# Reshaping a minibinder for ribosomal protein L22

The target is 50S ribosomal protein L22 from Actinomycetes, a component of the large ribosomal subunit.

Target sequence: MTTLAVLETLASQTRVTVADARAALARVRGLSVVDAVAKLRLGPGRTCEPVARVLDQALANAARAGLSPGQLIVAGGSATPAEPIVRVRRKAHGKADWISSETADVRVELQPAGAYEAAAVPVPVEAADEPALDSAPADARSVPVREALYDVLDPDLGVNVVDLGFVRGVTVDEHDIATLTMTLTSPACPLTGIMEDQIRTALLEDPGIVADFRVVWVWSPSWRPSDISDDGREQLRAIGFSTL

The starting binder is a pair of helices, 65 residues in all.

Starting sequence: PSPEELAMARLLRRAEREFEVLREAFAAARSDKSKLQVLRDARITRRLVRRKERRIEREMREAAQ

Structure prediction before any mutation:
Amino acid sequence: MTTLAVLETLASQTRVTVADARAALARVRGLSVVDAVAKLRLGPGRTCEPVARVLDQALANAARAGLSPGQLIVAGGSATPAEPIVRVRRKAHGKADWISSETADVRVELQPAGAYEAAAVPVPVEAADEPALDSAPADARSVPVREALYDVLDPDLGVNVVDLGFVRGVTVDEHDIATLTMTLTSPACPLTGIMEDQIRTALLEDPGIVADFRVVWVWSPSWRPSDISDDGREQLRAIGFSTL
Amino acid sequence: PSPEELAMARLLRRAEREFEVLREAFAAARSDKSKLQVLRDARITRRLVRRKERRIEREMREAAQ
């Protein structure tokens, strides 16, 4: 009798992009399910609460089946596009608009540790494994990219991301593609997409400084108020923030 | 900057500190049960932070009228 103990959990219309869900699943493949939830919920590093919640659901399903959480490994998973969630949000002065949120159907497979083949080590997402932290002048191409980031403002604070200490490194490769190693005050922060849109404007639009860019979000070391530059600190004090 | 923008920045800073504490608690936990409790606390914390974020975002939209 060849029975493979696979516990499958399906979550339809999870509020996450397919790309983000796939990246999260790749980061946790081969981990115990407990460590997988910790990685996706707590960081350090890029989190993904929607997938962490799918893993919570998988743990609940495993408990119903009598399986111990310490014995379960994330053996696999997938994400496919699903129907977006459209809702009406009230705007100022009684107006309304339509909010469309991307979704994915997320599938997670758990296996008991003894059934999971440890020799088949998942290949990590390359961007997550090799963050480029450039604290020294690695090349002349990174200087104008870093200078352009002074035009990228935190939309709620009005202070640029360099002065807030969100830029951990900038490199530009031989194909003129910038890699920006960045953080925020919290892995829970919902501003990553907004920040990436502003970065696109600063680096790629009219006339453009580089051919393309990517942002590698890192959460270790954690952002600290001491990462704020003197200029950033002064600007925050002007809008009412106390010191650390 | 508006009072709402300041409230959001303070909320986000507090959330980061709370998650740092939760990461330390997870690393210190010695059993799967204790680890899972930390992860439940983190889920609750994230939900509460998100609810406060949505409330402040709504106030920002209303103040911009």

Its site on the target has a nonpolar patch, formed by Val34, Val37, Ala38 and Leu42, beside a charged one formed by Arg41, Glu49, Arg53 and Asp56. Every structure and outcome here is computed for the binding interface, and none is measured. Replacements are always in the binder, and each variant is compared with its parent, the best design so far.

## M8R and R43Y

Do M8R and R43Y improve predicted recognition of the target? No, it worsens sharply, and no reliable pose emerges. The parent's Met8 has no steady contact, while its Arg43 forms a salt bridge with the target's Asp56. Tyrosine cannot supply that charge, which may explain the loss.

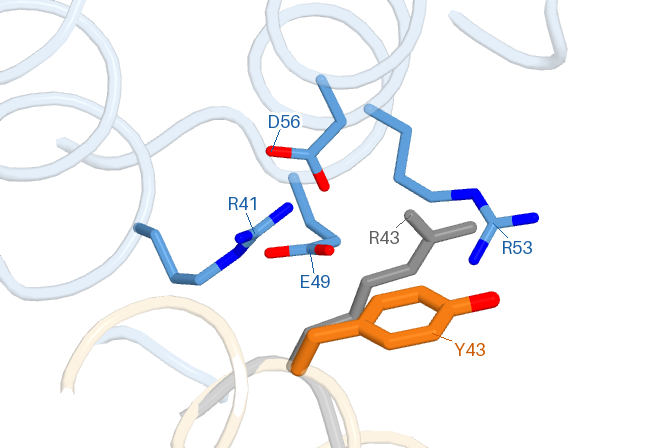
R43Y is overlaid on the parent's pose near target Arg41, Glu49, Arg53 and Asp56, with the old side chain gray, the new one orange and the target's residues blue. The close-ups each come from a single predicted structure, whose polar contacts are dashed; only those that persist from model to model count as bonds in the text.

## F26Y and R30K

With F26Y and R30K, is the binder predicted to become less sticky? No, it becomes stickier, and this variant becomes the parent. Tyr26 keeps phenylalanine's packing against the target's Val34, Ala38 and Leu42, and adds hydrogen bonds to Asp35 and the Val34 backbone. Binder position 30 has no steady contact before or after. The new bonds look helpful, but two residues change and the pose shifts, so the credit is uncertain.

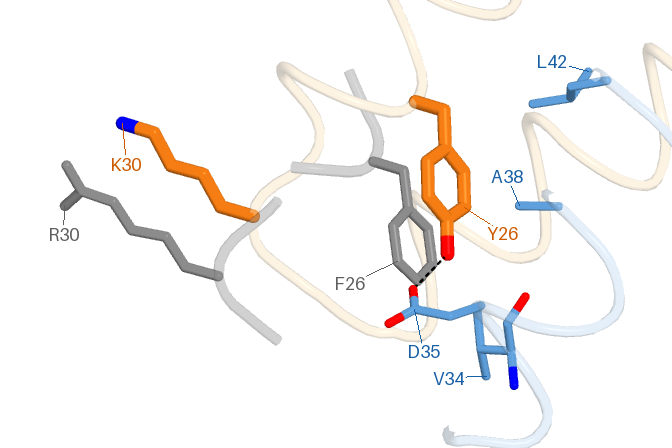
F26Y and R30K are shown with target Val34, Asp35, Ala38 and Leu42.

## L6A and F19L

What is the predicted binding consequence of L6A and F19L? Decline. The binder's Phe19 rests on the target's Leu42, which the smaller leucine only grazes in a shifted pose. Position 6 makes no steady contact either way, so lost nonpolar packing is the likelier cause.

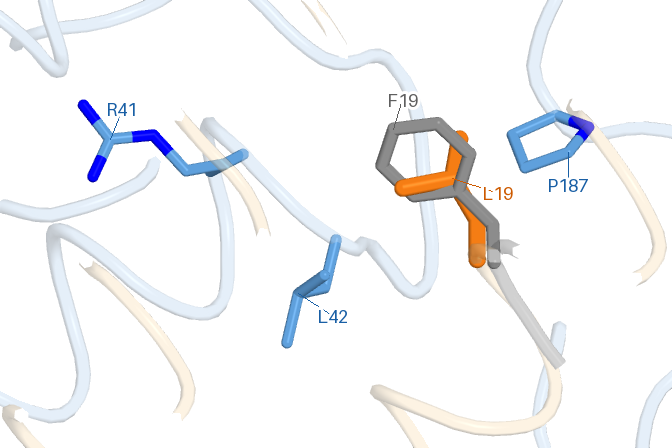
F19L is shown with target Arg41, Leu42 and Pro187.

## L12F, L39F and R46H

Do L12F, L39F and R46H confer better predicted recognition? No, it is far worse, with no dependable pose. The parent's Leu12 has no steady contact, but Leu39 nestles against the target's Val37, Ala38 and Leu42, and Arg46 hydrogen-bonds to the target's Arg41 backbone. A ring at 39 may fit poorly, and histidine may fall short of that backbone.

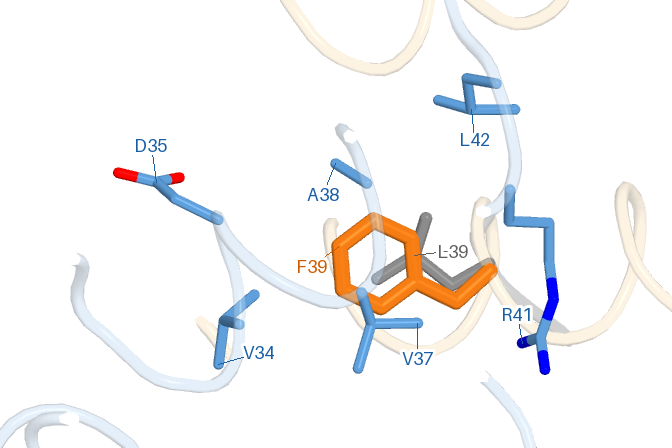
L39F is overlaid on the parent's pose near target Val37, Ala38, Arg41 and Leu42.

## R13L and L39W

Is the R13L and L39W variant expected to be less sticky? Yes, much less, and the model cannot place it with confidence. The parent's Arg13 has no steady contact, so suspicion falls on position 39, where tryptophan probably cannot match leucine's fit to the nonpolar patch.

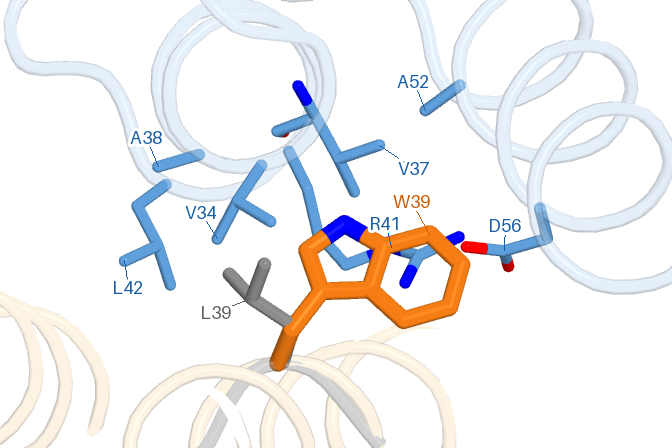
L39W is overlaid on the parent's pose near target Val34, Val37, Ala38 and Leu42.

## R23Y and R43Y

What do R23Y and R43Y bring to predicted binding? A steep decline. The binder's Arg23 hydrogen-bonds to the target's Leu42 backbone and lies against Leu42 and Pro44, whereas Tyr23 merely brushes Leu42. Tyr43 packs against the target's Arg41, Glu49 and Arg53 but forfeits the Asp56 salt bridge. Packing seems a poor substitute for these polar links.

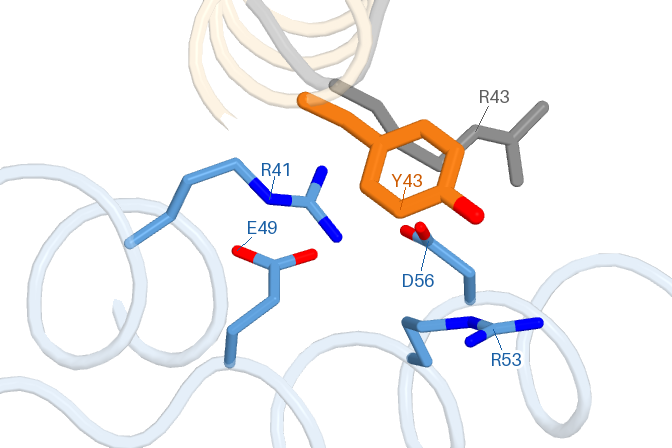
R43Y is shown with target Arg41, Glu49, Arg53 and Asp56.

## R13L and R61N

Does predicted recognition improve with R13L and R61N? No, it is essentially unaffected. In a shifted pose, the binder's Leu13 finds the target's Trp223 and Phe241, while Asn61 removes a like-charge pairing with the target's Arg89. Both sound favorable, and the contacts do not explain the lack of gain.

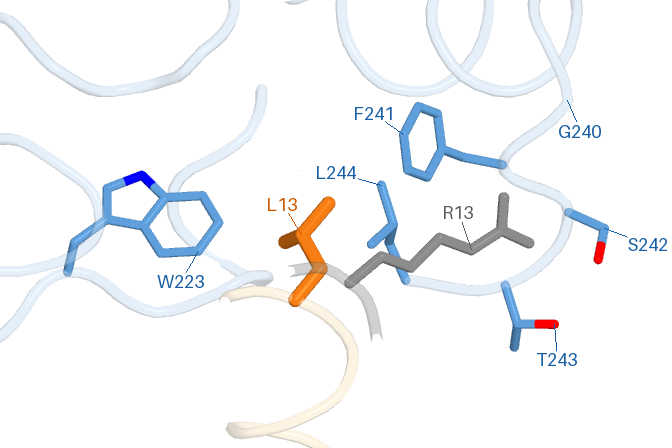
R13L is shown with target Trp223, Phe241 and nearby residues.

## A9W, L12H and R13H

With A9W, L12H and R13H, is the modelled binder less sticky? No, about equally sticky. None of these positions has a steady contact in the parent. After a shift in pose, His13 meets the target's Thr185, while Trp9 skims Asp156 and His12 skims Ser186, Ala188 and Pro190. Such glancing contacts apparently add little.

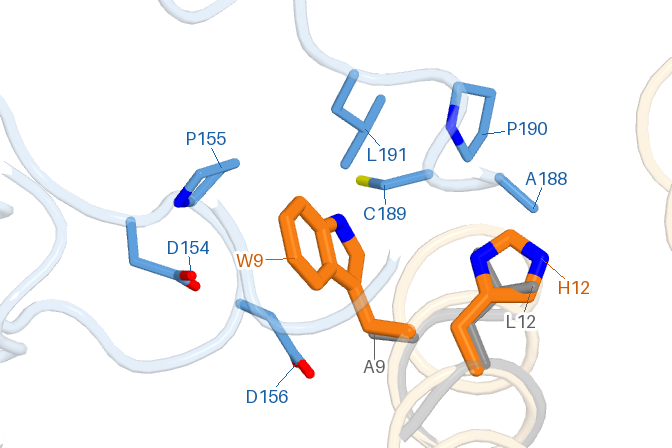
A9W and L12H are shown near target Asp156, Ala188 and Pro190, with the parent overlaid on the new pose.

## L6R and Y26F

What predicted binding consequence follows from L6R and Y26F? Practically none. Binder position 6 still has no steady contact. Phe26 loses both hydrogen bonds but keeps its packing on the target's Val34, Ala38 and Leu42 as the pose shifts. This suggests that the ring matters more than the hydroxyl, and cautions against crediting those bonds for the earlier gain.

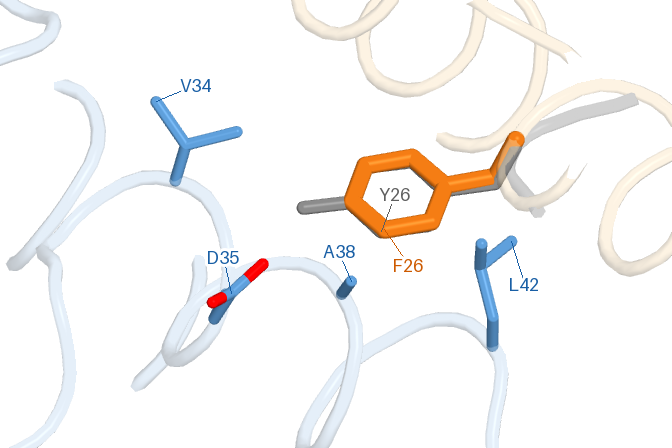
Y26F is shown near target Val34, Asp35, Ala38 and Leu42, with the parent overlaid on the new pose.

## R13M, R43Q and R46H

Do R13M, R43Q and R46H improve computed recognition? No, it worsens. The pose shifts and the binder's Met13 reaches the target's Trp223, but Gln43 loses the salt bridge to Asp56, and His46 loses the hydrogen bond to the Arg41 backbone. Those two losses plausibly outweigh the new packing.

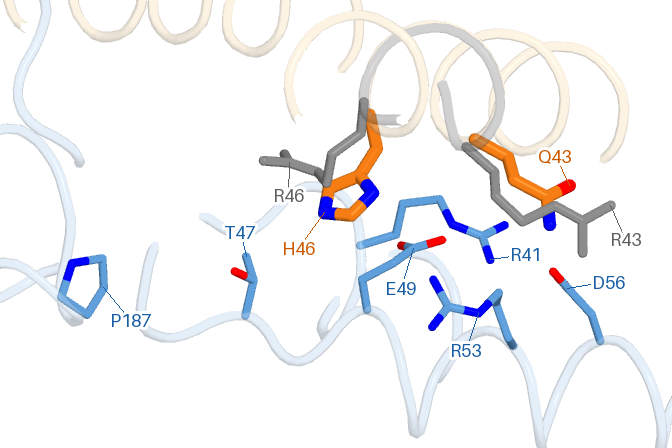
R43Q and R46H are shown with target Arg41, Glu49, Arg53 and Asp56.

## L6I, A15I and R46L

Are L6I, A15I and R46L predicted to make the binder less sticky? Yes, far less. Neither isoleucine makes a steady contact. In a shifted pose, the binder's Leu46 leans on the target's Arg41, giving up arginine's hydrogen bond to that backbone and its contact with Glu49. A nonpolar side chain seems ill suited to this charged patch.

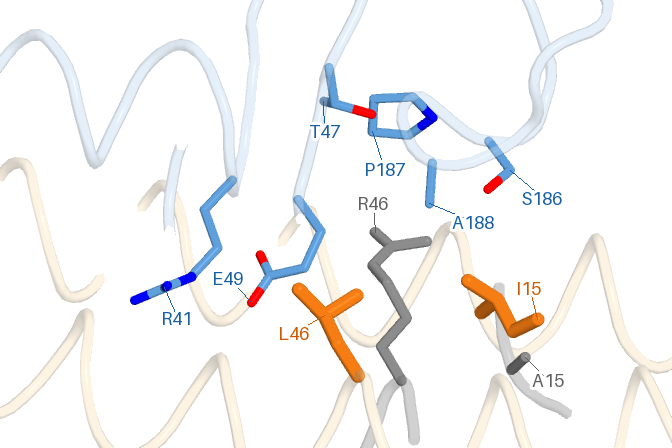
R46L and A15I are shown with target Arg41, Thr47, Glu49 and Pro187.

## R13M, Y26S and D32S

What is the expected effect on binding of R13M, Y26S and D32S? A large decline, with no trustworthy pose. Serine at 26 removes the ring that covers the target's nonpolar patch, a likely cause. The binder also gives up Asp32, which hydrogen-bonds to the target's Gly70 backbone, so the blame may be shared.

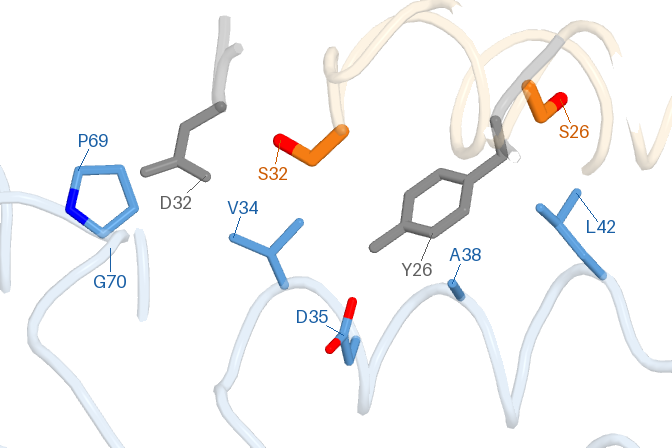
Y26S and D32S are overlaid on the parent's pose near target Val34, Ala38, Leu42 and Gly70.

## L12F, Y26F and D32T

Do L12F, Y26F and D32T confer improved predicted recognition? No, it stays about level. The pose shifts, the binder's Phe12 makes no steady contact, and Phe26 again preserves the ring's packing. Thr32 trades the hydrogen bond for packing against the target's Pro69 and Gly70, so aspartate appears dispensable here.

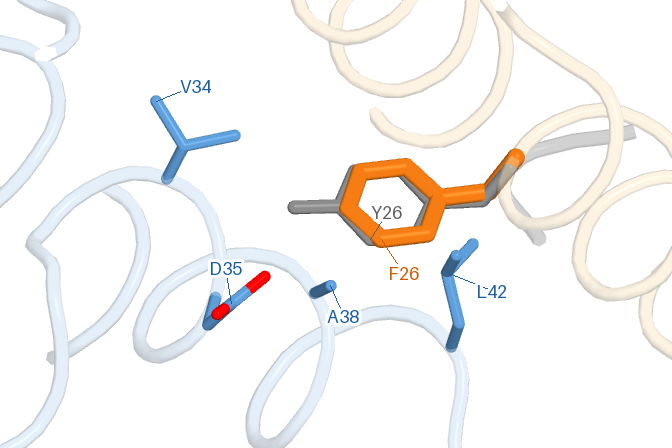
Y26F is shown near target Val34, Asp35, Ala38 and Leu42, with the parent overlaid on the new pose.

## R13L and Y26G

With R13L and Y26G, does predicted stickiness fall? Yes, greatly, and no convincing pose remains. R13L is tolerated alongside R61N, which points to position 26. Glycine offers no side chain to the target's Val34, Ala38 and Leu42, and may also loosen the binder's helix.

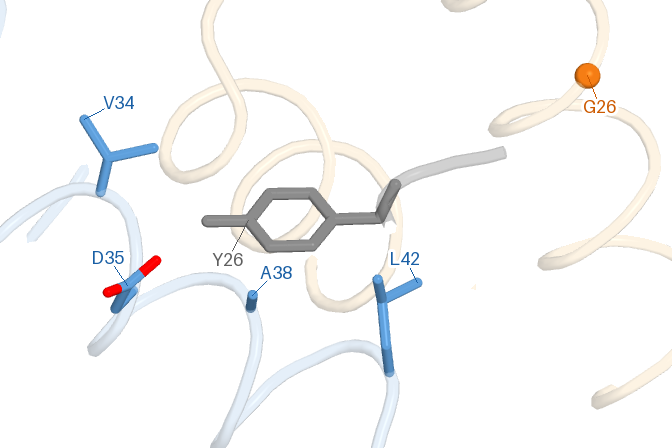
Y26G is overlaid on the parent's pose near target Val34, Asp35, Ala38 and Leu42.

## E18N, R43E and R50E

What is the predicted binding consequence of E18N, R43E and R50E? Improvement, and a large one, so this variant becomes the parent. The binder's Arg43 pairs with the target's Asp56 but sits near positively charged Arg41. Glu43 instead forms a salt bridge with the target's Arg53, though it lies near negatively charged Glu49. Glu50 only lightly touches the target's Glu49 and Arg53.

The pose also shifts to engage another surface. Where the binder's Glu18 has no steady contact, Asn18 packs against the target's Val143 and hydrogen-bonds to Glu147, which a glutamate would tend to repel. The binder's Arg10 gains a salt bridge to the target's Glu234. Better charge matching and a broader interface may both contribute, but no replacement is tested alone.

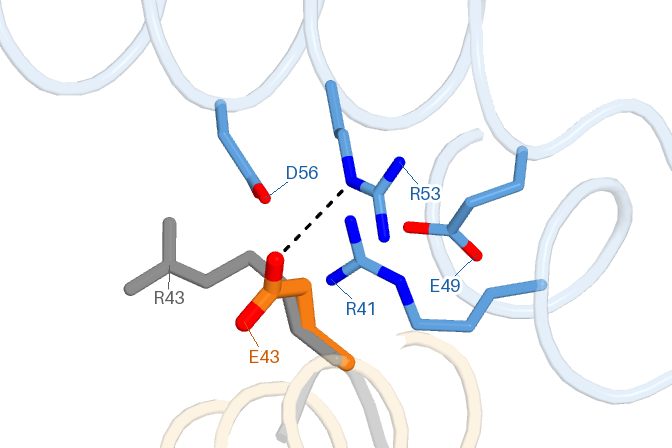
R43E is shown near target Arg41, Glu49, Arg53 and Asp56, with the old binder overlaid on the new pose.

## L6Y, E24R and Q37E

Does computed recognition improve with L6Y, E24R and Q37E? No, it is about the same. The binder's Tyr6 rests on the target's Glu234 as leucine does, and position 24 has no steady contact. Glu37 leaves the target's Arg141 for Ser135 and a hydrogen bond to the Ala136 backbone, while the binder's Lys30 loses its hold on the target's Asp134. The exchanges seem to balance.

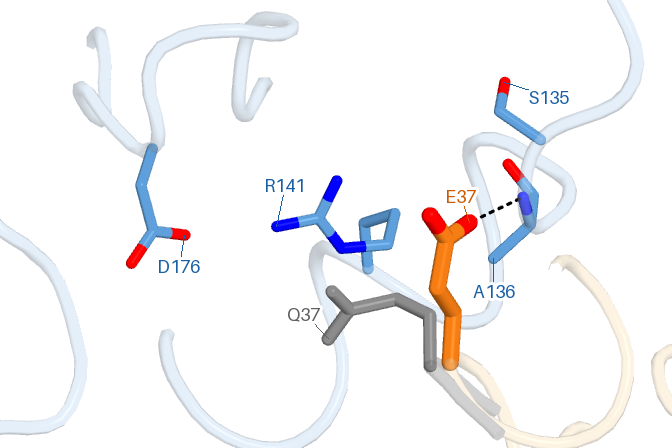
Q37E is shown with target Ser135, Ala136, Arg141 and Asp176.

## R14K, R23M and L39F

Is the R14K, R23M and L39F variant predicted to be less sticky? Yes, far less, with no reliable pose. All three positions touch the target in the parent: Arg14 forms a salt bridge with Glu147, Arg23 hydrogen-bonds to the Leu42 backbone, and Leu39 sits on the nonpolar patch. Lysine keeps the charge, but methionine cannot donate that bond and phenylalanine may again fit badly.

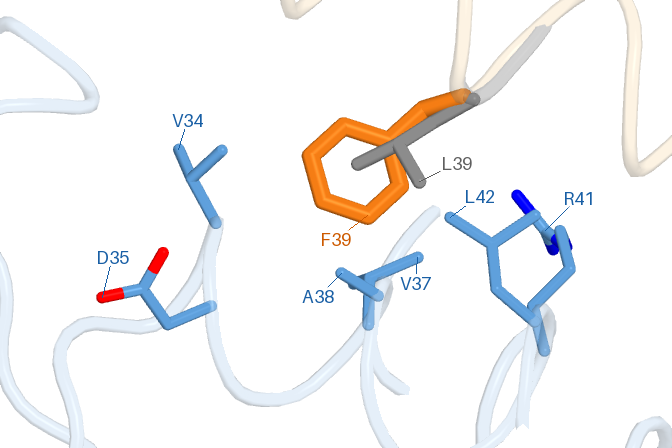
L39F is overlaid on the parent's pose near target Val34, Val37, Ala38 and Leu42.

## L39R and D41Y

What do L39R and D41Y mean for predicted binding? Decline. The binder's Arg39 loses all of leucine's steady contacts, and its Arg23 and Tyr26 lose hydrogen bonds to the target's Leu42 and Asp35, respectively. Tyr41 packs against the target's Ala140, Arg141 and Pro144 but lacks aspartate's salt bridge to Arg141. Either replacement could be responsible.

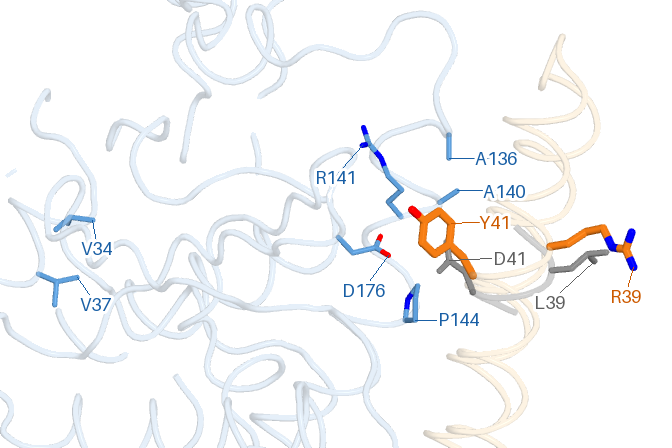
D41Y and L39R are shown with target Val34, Val37, Arg141 and Pro144.

## What this target wants

The best design carries E18N, F26Y, R30K, R43E and R50E. Its modelled interface is confident, and it is predicted to bind far better than the start.

Final sequence: PSPEELAMARLLRRAERNFEVLREAYAAAKSDKSKLQVLRDAEITRRLVERKERRIEREMREAAQ

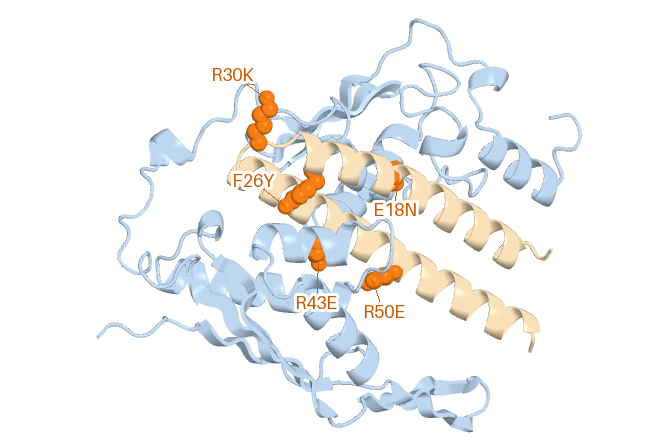
The final complex shows the target in pale blue, the binder in pale orange and the side chains that differ from the start as orange spheres.

On the target's nonpolar patch, the predictions favor an aromatic ring at binder position 26, phenylalanine at 19 and leucine at 39. Around it they favor arginines at 23 and 46, and a salt-bridging residue at 43, with glutamate facing the target's Arg53 in the best design.

On the second surface, the favored design pairs the binder's Arg10, Arg13, Arg14, Lys52 and Arg55 with the target's acidic Asp231, Glu234, Glu147 and Asp151. The binder's Asn18 and Asp41 add polar links to the target's Glu147 and Arg141. Most of these contacts are not probed by any variant.

The predictions argue against tiny side chains at 26, aromatic or charged ones at 39, and uncharged replacements at 23, 43 or 46. Since every variant changes several residues, these preferences remain inferences.